# Fitting an antibody to a patch of acids and aromatic rings

A surface that mixes charged and oily side chains asks two things of a binder: cover the nonpolar parts, and supply a partner for each polar group buried along the way. On the C-terminal domain of the bacterial RNA polymerase alpha subunit, the acids D69 and D75 flank F71, G72 and Y73, where a helix turns into a loop. H78 and L79 lie to one side, I8 and V17 to the other.

Target sequence: MNSAKEHILSGSSFKTVISPGIRKALVEFWGSEKIVEQPEILADLGPDSISRINRIGRKSLQQIALALDSFGYIDSSHLWLLKRNNGKN

Starting antibody Fv: VH: EVQLVESGGGLVQPGGSLRLSCAASGFTYPIPKTHWVRKAPGKGLEWVARITHHRGKTRYADSVKGRFTISADTSKNTAYLQMNSLRAEDTAVYYCSREDIFQGPALDYWGQGTLVTVSS VL: DIQMTQSPSSLSASVGDRVTITCRASQDIDDALAWYQEKPGKAPKLLIYSADNLESGVPSRFSGSRSGTDFTLTISSLQPEDFATYYCQQEFTSVYTFGQGTKVEIK

The predicted pose of the binder on its target:
Amino acid sequence: MNSAKEHILSGSSFKTVISPGIRKALVEFWGSEKIVEQPEILADLGPDSISRINRIGRKSLQQIALALDSFGYIDSSHLWLLKRNNGKN
Amino acid sequence: EVQLVESGGGLVQPGGSLRLSCAASGFTYPIPKTHWVRKAPGKGLEWVARITHHRGKTRYADSVKGRFTISADTSKNTAYLQMNSLRAEDTAVYYCSREDIFQGPALDYWGQGTLVTVSS
Amino acid sequence: DIQMTQSPSSLSASVGDRVTITCRASQDIDDALAWYQEKPGKAPKLLIYSADNLESGVPSRFSGSRSGTDFTLTISSLQPEDFATYYCQQEFTSVYTFGQGTKVEIK
């Protein structure tokens, strides 16, 4: 069995652990790499704002929440995602 | 070969202190969080504490709040559990554990444990 | 606090039996539940994460499911190495809680 969990790119950070597609969508929406280099921006925007971004569906939002949680920008990915109900259409 | 190795367990009197260490090796990525989980004799697993390495955020079980402090030294890939005001009910095998950054908050990696005995 | 109630506390079974263990959360926790196996003298081992995802290297006879706040671990055909204590654990909040455990013993 391959040890895929052992292989991570050098310099791992929030922006390097989210998928390239998610990173591209976020940067195109925001207009700069700052949104992935300073992930507290995403944490503060909240799931409602992020879910309105084109190409950011439910799975992508869950991956963003997990990465924010893993690096300590939010307390719980599950609880943060619950704040999605207001303002989402 | 990912490894977590606990150390620092031993025999201590009630009211005493111990510091546990959890050394990580074989990981090729930033360690997101370290947890401590304990198993007392004749009892089940009890989550104790965690630290988020990147931002130093901590959380504690109510049973240990104010007595235990979790910390980390990311340059050494090591987390610590400082245990003060120890009580007989803190007697347990203490495991450190870590999440998998790719799978979510479940505890995928575990050490072999270190025994803490609080007894007169 | 979120309480996780396992049932049964223990069971006796034979090799080849289908074994079912239930864990109930005291509130809605979505699919944020993991299952662990513990054997004497060894660290716990993750079996299932996010309610129904099988951890890599875990045999396919293990499966997880969810119905509301009720979660089930199933072993479709019990093997000799499966005699152990099993724990559920909620991962919904940043303060984790385990169920009290279910001991699976040889009949």

Heavy and light chain residues carry the prefixes H: and L:, and unprefixed residues belong to the target. Numbering is sequential along each chain. Every structure here is computed, and every verdict on binding is a prediction with no measurement behind it. A script chooses the mutations, and each variant is built on and compared with the running best.

## The edges near H78 and I8

The first variant is L:D30Y/L:E91D, changing two acids that only graze H78. Predicted binding stays about the same. L:Y30 reaches L82 and L:D91 still brushes H78, while H:D100 loses its salt bridge to K5. The starting design remains the running best.

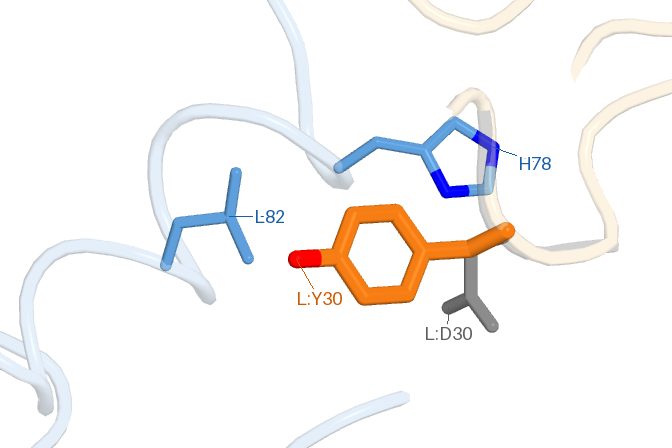
L:D30Y near H78 and L82, with the old side chain gray, the new one orange and target residues blue. Each close-up shows one of several predicted models, with close polar atoms joined by dashes; the text goes by what most predictions agree on, which may be fewer bonds.

H:T28S trims a threonine in faint contact with E6 and L9. The model sees no real difference, and the mutation is left behind. The serine has no steady contact, which suggests that this position contributes little.

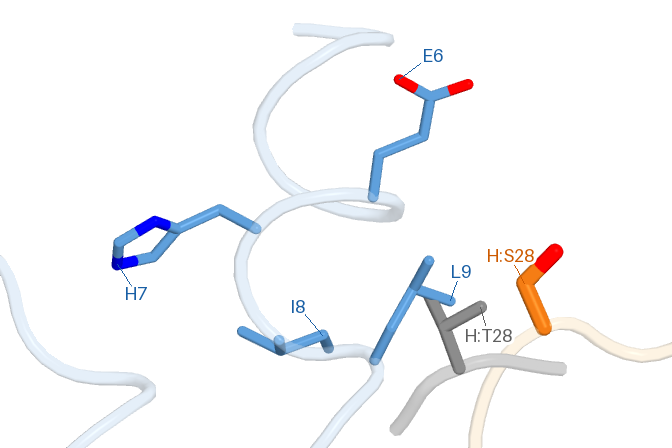
H:T28S beside target residues E6 to L9.

H:P32F/L:D31E/L:S94R replaces a proline resting on S70, an aspartate skimming H78 and a serine hydrogen-bonded to D75. The set is expected neither to help nor to hurt, and is not kept. H:F32 adds contact with F71, L:E31 has no steady partner, and L:R94 forms a salt bridge with D75. The bridge from H:D100 to K5 disappears, so gains and losses may cancel.

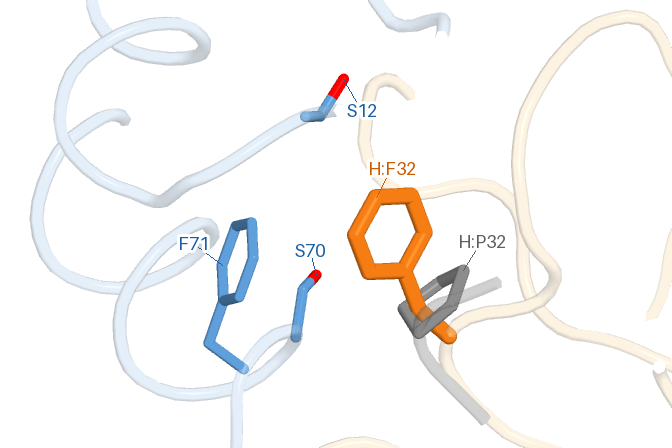
H:P32F with S12, S70 and F71.

In H:T28W/H:P30V/H:K57E, the threonine lightly touches E6 and L9, the proline lies against S12, and the lysine hydrogen-bonds to the G72 backbone. This variant is less likely to bind, by the model, and is dropped. It has no reliable pose to inspect. Glutamate cannot donate the lysine's hydrogen bond, but any of the three changes could be responsible.

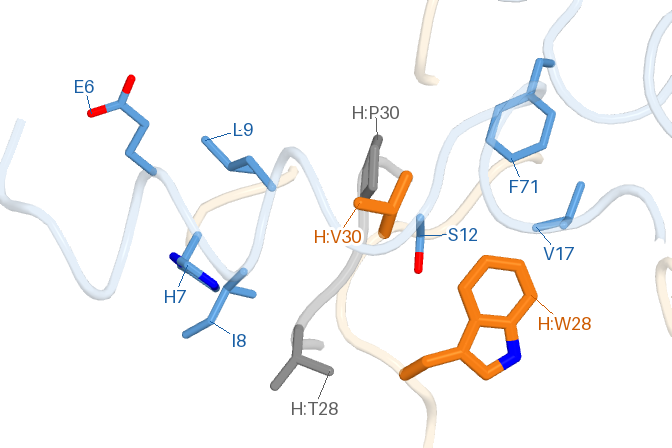
H:P30V and H:T28W, shown with E6 to L9, S12, V17 and F71.

## Around V17 and the D69 helix

H:P32N/H:F102Y changes the proline on S70 and a phenylalanine on I8. The pair is predicted to strengthen binding and becomes the running best. H:N32 touches both S70 and F71. H:Y102 covers A4, I8 and V17 and hydrogen-bonds to the V17 backbone, something a phenylalanine side chain cannot do. Either broader contact could account for the gain.

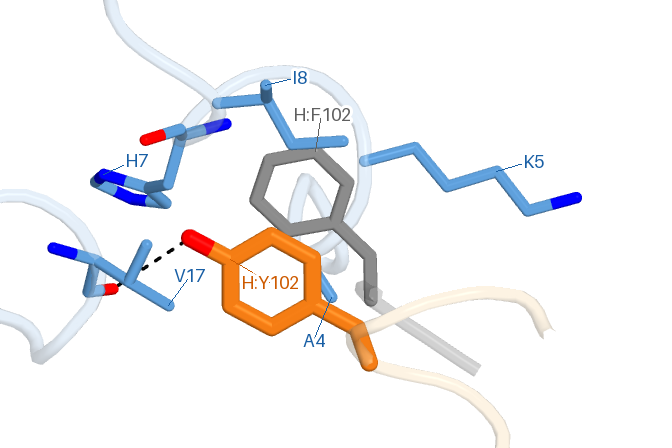
H:F102Y among A4, K5, I8 and V17.

Next comes H:K33R/H:T52H/H:H54I. The lysine holds D69 by both side chain and backbone and leans on S70, while the other two residues sit against F71. These mutations are expected to hurt and are discarded. H:R33 keeps the salt bridge, H:H52 bonds to the backbones of D69, S70 and G72, and H:I54 stays on F71. However, the pose shifts, breaking the hydrogen bonds from H:R55 to G72 and L:S94 to D75. The larger side chains may make their new bonds at the expense of the overall fit.

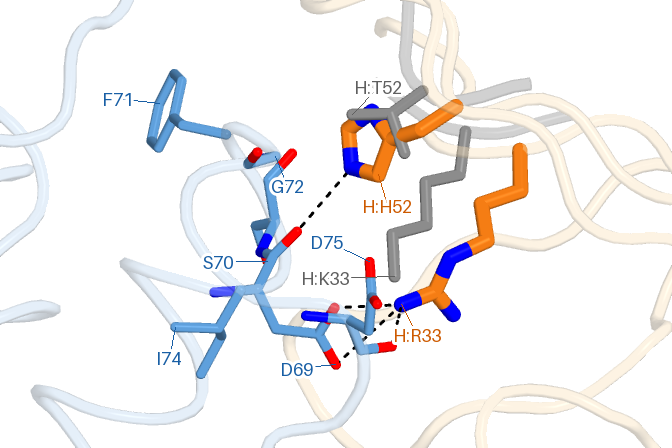
H:T52H and H:K33R along the stretch from D69 to D75.

H:T28M/H:N32H/H:D100Q/H:P105K alters a threonine grazing L9 and S10, the asparagine on S70 and F71, the aspartate paired with K5, and a proline on H78. By the model, binding becomes more likely, and all four carry forward. H:M28 and H:Q100 have no steady contacts, and H:H32 only brushes S70. H:K105 still covers H78 and adds a salt bridge to D69. That is the most plausible source of the gain, though it is not tested alone.

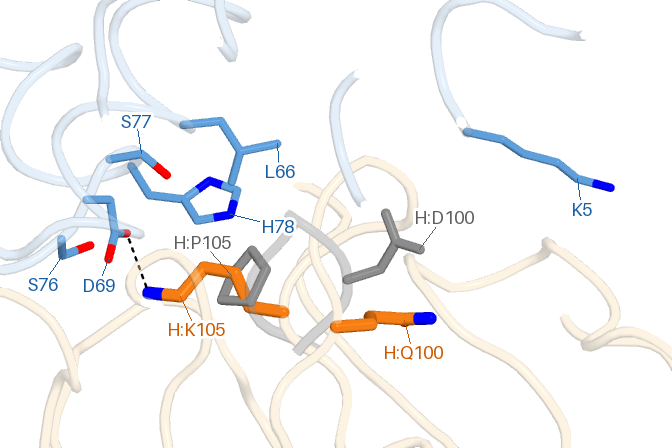
H:P105K and H:D100Q, with K5, L66, D69 and H78.

## The turn from F71 to D75

H:H54E/L:S94N replaces a histidine that lies on F71 and Y73 and hydrogen-bonds to the latter, along with the serine bonded to D75. Predicted binding weakens, so the running best stands. H:E54 touches only F71, and L:N94 stays beside D75 without a hydrogen bond. Either lost bond could explain the decline.

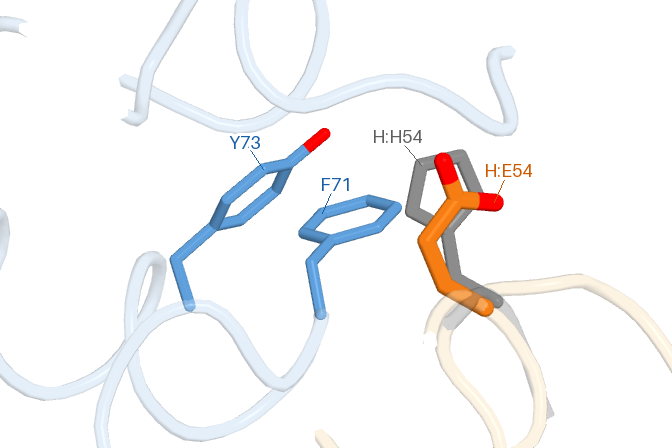
H:H54E next to F71 and Y73.

H:R55K/L:F92L makes two conservative swaps. The arginine pairs with E40, lies over G72 and Y73, and bonds to the G72 backbone. The phenylalanine covers H78 and L79 while its backbone bonds to S76. The swaps are expected to hurt and are not kept. L:L92 retains the same partners, and H:K55 loses only the G72 hydrogen bond, which H:K57 now makes. The contacts explain little, though both replacements offer less flat surface for packing.

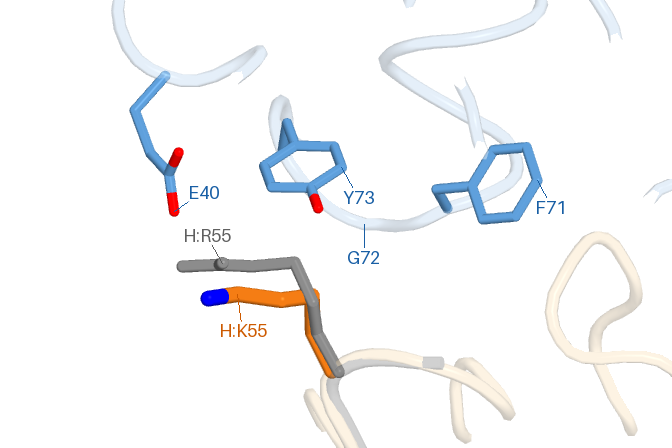
H:R55K with E40, G72 and Y73.

H:T52M/H:H54Y enlarges the threonine on G72 and the histidine on F71 and Y73. The model rates binding as less likely, and the variant is set aside. H:M52 stretches to D75, H:Y54 finds no steady partner, and the pose moves, taking H:I31 off V17, S70 and F71. Space against this turn may be limited.

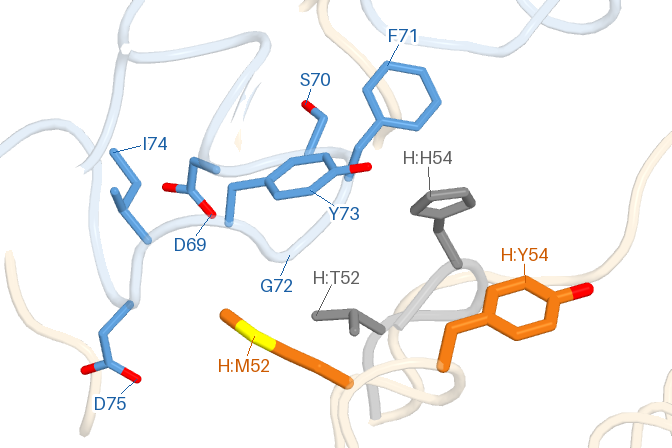
H:T52M and H:H54Y facing target residues D69 to D75.

In H:H32N/H:T52V/L:E91D, the outgoing histidine skims S70, the threonine rests on G72, and the glutamate grazes H78. This combination is expected to help and becomes the running best. The restored H:N32 reaches F71, H:V52 covers F71 and G72, and L:D91 remains marginal. Valine is about the size of threonine but wholly nonpolar, so it plausibly suits the ring without crowding the turn. The credit cannot be divided among the three.

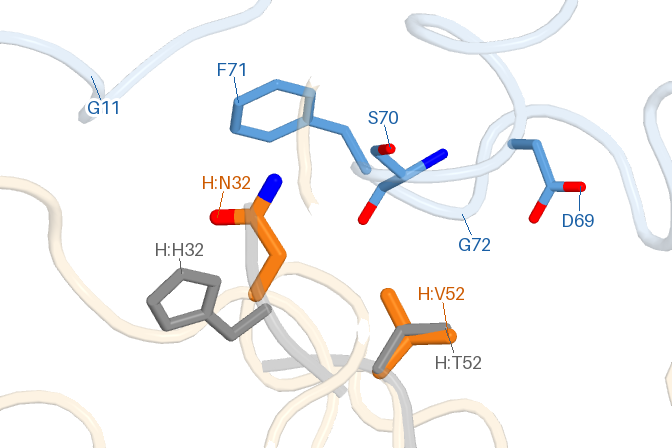
H:T52V and H:H32N around S70, F71 and G72.

H:R59H/L:F92M changes an arginine paired with D75 and the phenylalanine on H78 and L79. The pair is predicted to weaken binding sharply and is rejected. No trustworthy pose emerges. Histidine is shorter than arginine and mostly uncharged, and methionine lacks a rigid ring, so two neighboring anchors may fail together.

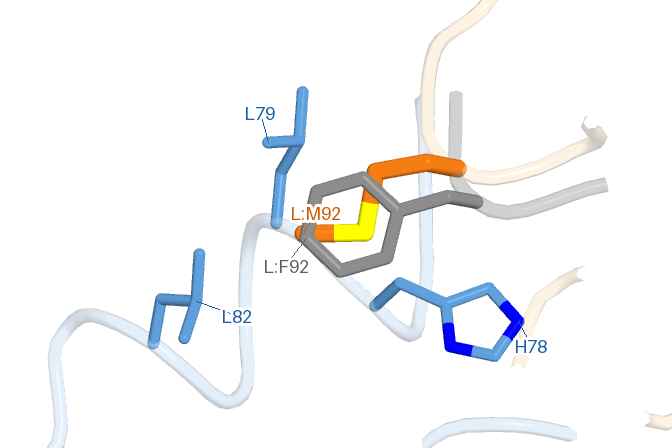
L:F92M beside H78, L79 and L82.

## The flank from H7 to V17

H:Y29F/H:N32A/H:H54Y/H:Y102F changes the residues resting, respectively, on S10 and G11, on F71, on F71 and Y73, and on V17. Binding is predicted to weaken, and none of these is kept. H:F29 and H:A32 have no steady contacts, and H:Y54 holds only F71. H:F102 spreads across V17, A67, S70 and F71 in a shifted pose. Its wider reach apparently cannot offset the losses elsewhere.

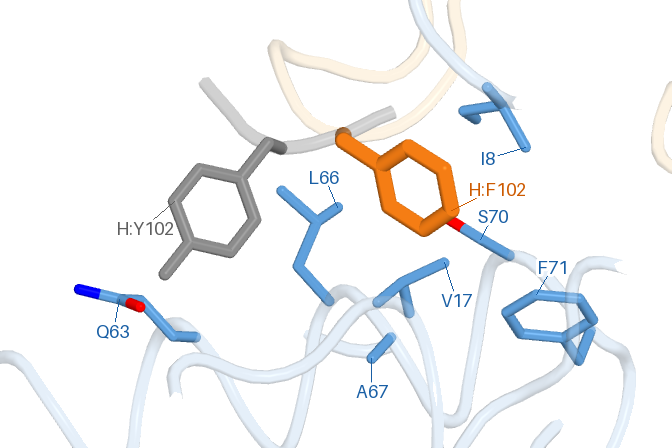
H:Y102F with V17, A67, S70 and F71.

H:F27P/H:Y102K removes two rings: a phenylalanine that touches H7 and bonds to it through its backbone, and the tyrosine on V17. The variant is more likely to bind, by the model, and takes over as the running best. H:P27 makes no steady contact, while H:K102 stays on V17. H:I31 settles against I8 and L9, with a backbone-to-backbone hydrogen bond to I8. This repacking may be the benefit, although H:R50 loses its bridge to D75 and H:R55 its bond to G72.

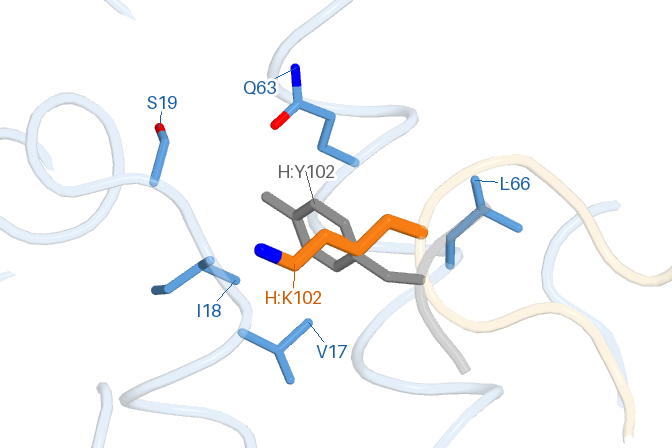
H:Y102K near V17, I18, Q63 and L66.

H:I31V/H:K102W shortens that isoleucine on I8 and L9 and replaces the lysine on V17. The model expects this to hurt, so both are dropped. H:W102 touches I8 and V17, but H:V31 has no steady contact, the pose shifts, and H:N32 loses a hydrogen bond to S12. The bulky ring may compete with the neighboring loop for I8, or valine may simply fall short.

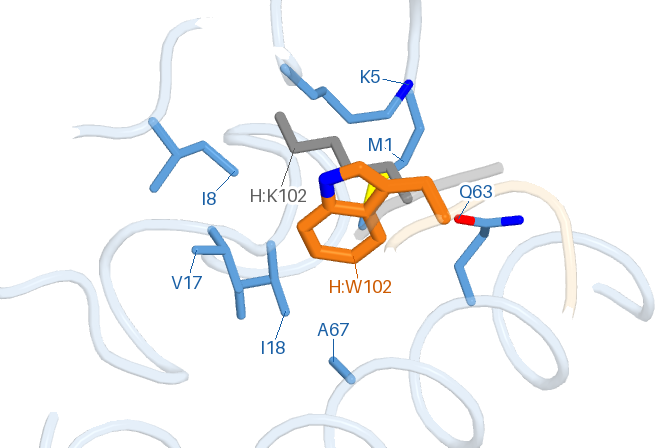
H:K102W among I8, V17, Q63 and A67.

## D75, Y73 and V17 revisited

H:R59N/L:S94K changes two partners of D75, the salt-bridged arginine and the hydrogen-bonded serine. Predicted binding falls steeply, and the running best is unchanged. H:N59 loses contact, while L:K94 and H:K57 both form salt bridges to D75. Nearby positive charge therefore seems an inadequate substitute for the original arrangement. Both variants lacking H:R59 fare very poorly, though each carries a second mutation.

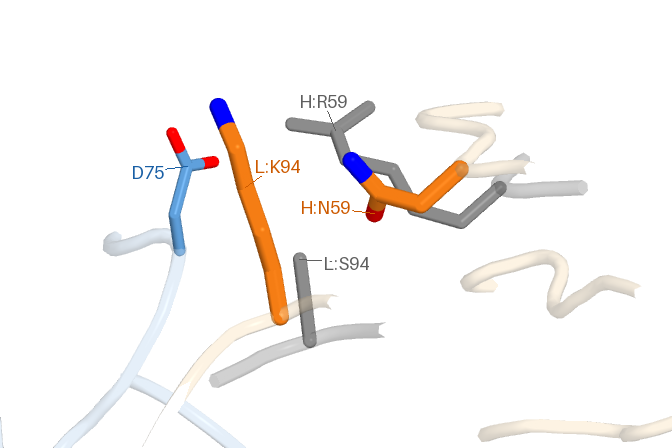
L:S94K and H:R59N around D75.

H:H54E now appears alone, replacing the histidine that lies on F71 and Y73 and bonds to Y73. It is predicted to strengthen binding and is carried forward. The glutamate gives up the packing but hydrogen-bonds to Y73, whose hydroxyl is a natural donor for a carboxylate. H:R50 regains D75 and H:R55 regains its G72 bond, while H:I31 leaves I8. The earlier setback with this mutation may reflect L:S94N or the different surrounding sequence.

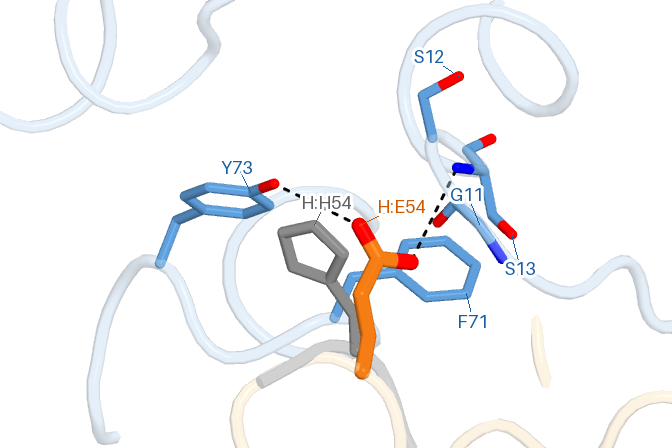
H:H54E with S12, S13, F71 and Y73.

H:K102F/L:T93I replaces the lysine on V17 and a threonine that just brushes S76 and L79. The variant is far less likely to bind, by the model, and is not adopted. H:F102 touches I8 and V17, and L:I93 rests on L79. Yet H:V52 loses F71, H:E54 loses its Y73 bond, and H:K105 loses L66. Added nonpolar contact at the edges seems to disturb the center.

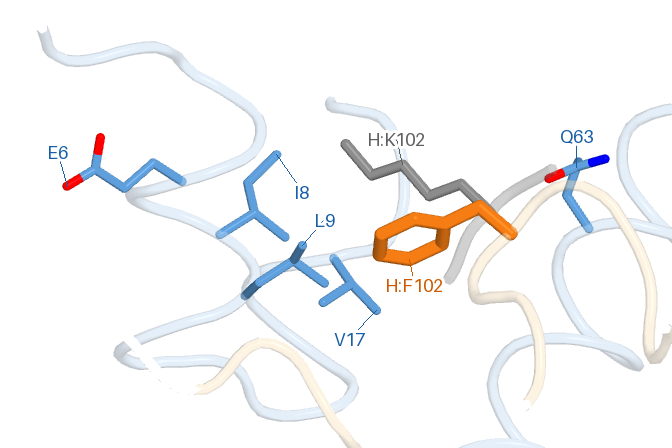
H:K102F near I8, L9, V17 and Q63.

## What this target wants

The best design overall is the one that gained H:H54E alone. Relative to the start, it carries H:F27P/H:T28M/H:P32N/H:T52V/H:H54E/H:D100Q/H:F102K/H:P105K/L:E91D. It is predicted to be far more likely to bind, and its interface is modelled with confidence.

Final sequence: VH: EVQLVESGGGLVQPGGSLRLSCAASGPMYPINKTHWVRKAPGKGLEWVARIVHERGKTRYADSVKGRFTISADTSKNTAYLQMNSLRAEDTAVYYCSREQIKQGKALDYWGQGTLVTVSS VL: DIQMTQSPSSLSASVGDRVTITCRASQDIDDALAWYQEKPGKAPKLLIYSADNLESGVPSRFSGSRSGTDFTLTISSLQPEDFATYYCQQDFTSVYTFGQGTKVEIK

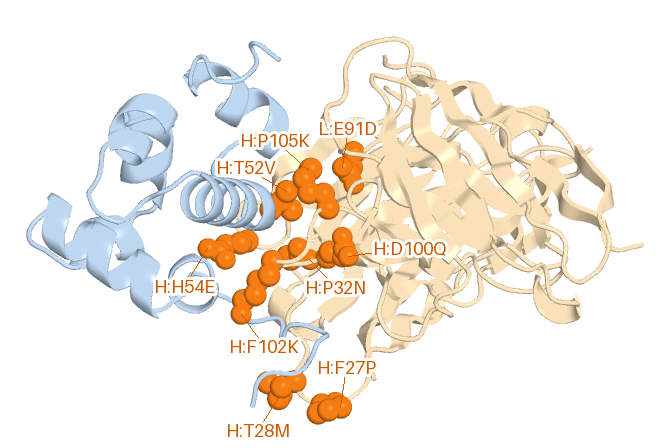
The final complex, with the target pale blue, the binder pale orange and side chains that differ from the start as orange spheres.

The predictions favor well-placed positive charges at both acids. H:K33 and H:K105 pair with D69, which also has the like-charged H:E99 nearby. H:R50 and H:R59 pair with D75, supported by a hydrogen bond from L:S94.

Along the turn, they favor compact side chains and specific polar partners: H:N32 bonds to S70, H:V52 covers F71 and G72, and H:E54 bonds to Y73. H:R55 and H:K57 donate hydrogen bonds to the G72 backbone. On the flanks, the ring of L:F92 covers H78 and L79, H:P30 rests on I8, and H:K102 lies against V17.

The models argue against replacing H:R59 or L:F92, adding bulk at H:52, placing tyrosine at H:54, or returning a large nonpolar ring to H:102 once lysine is there. These warnings all come from combined mutations, so they are tentative for any single position. Here, new contacts at the edges tend not to improve predicted binding when they unsettle the network from D69 to D75.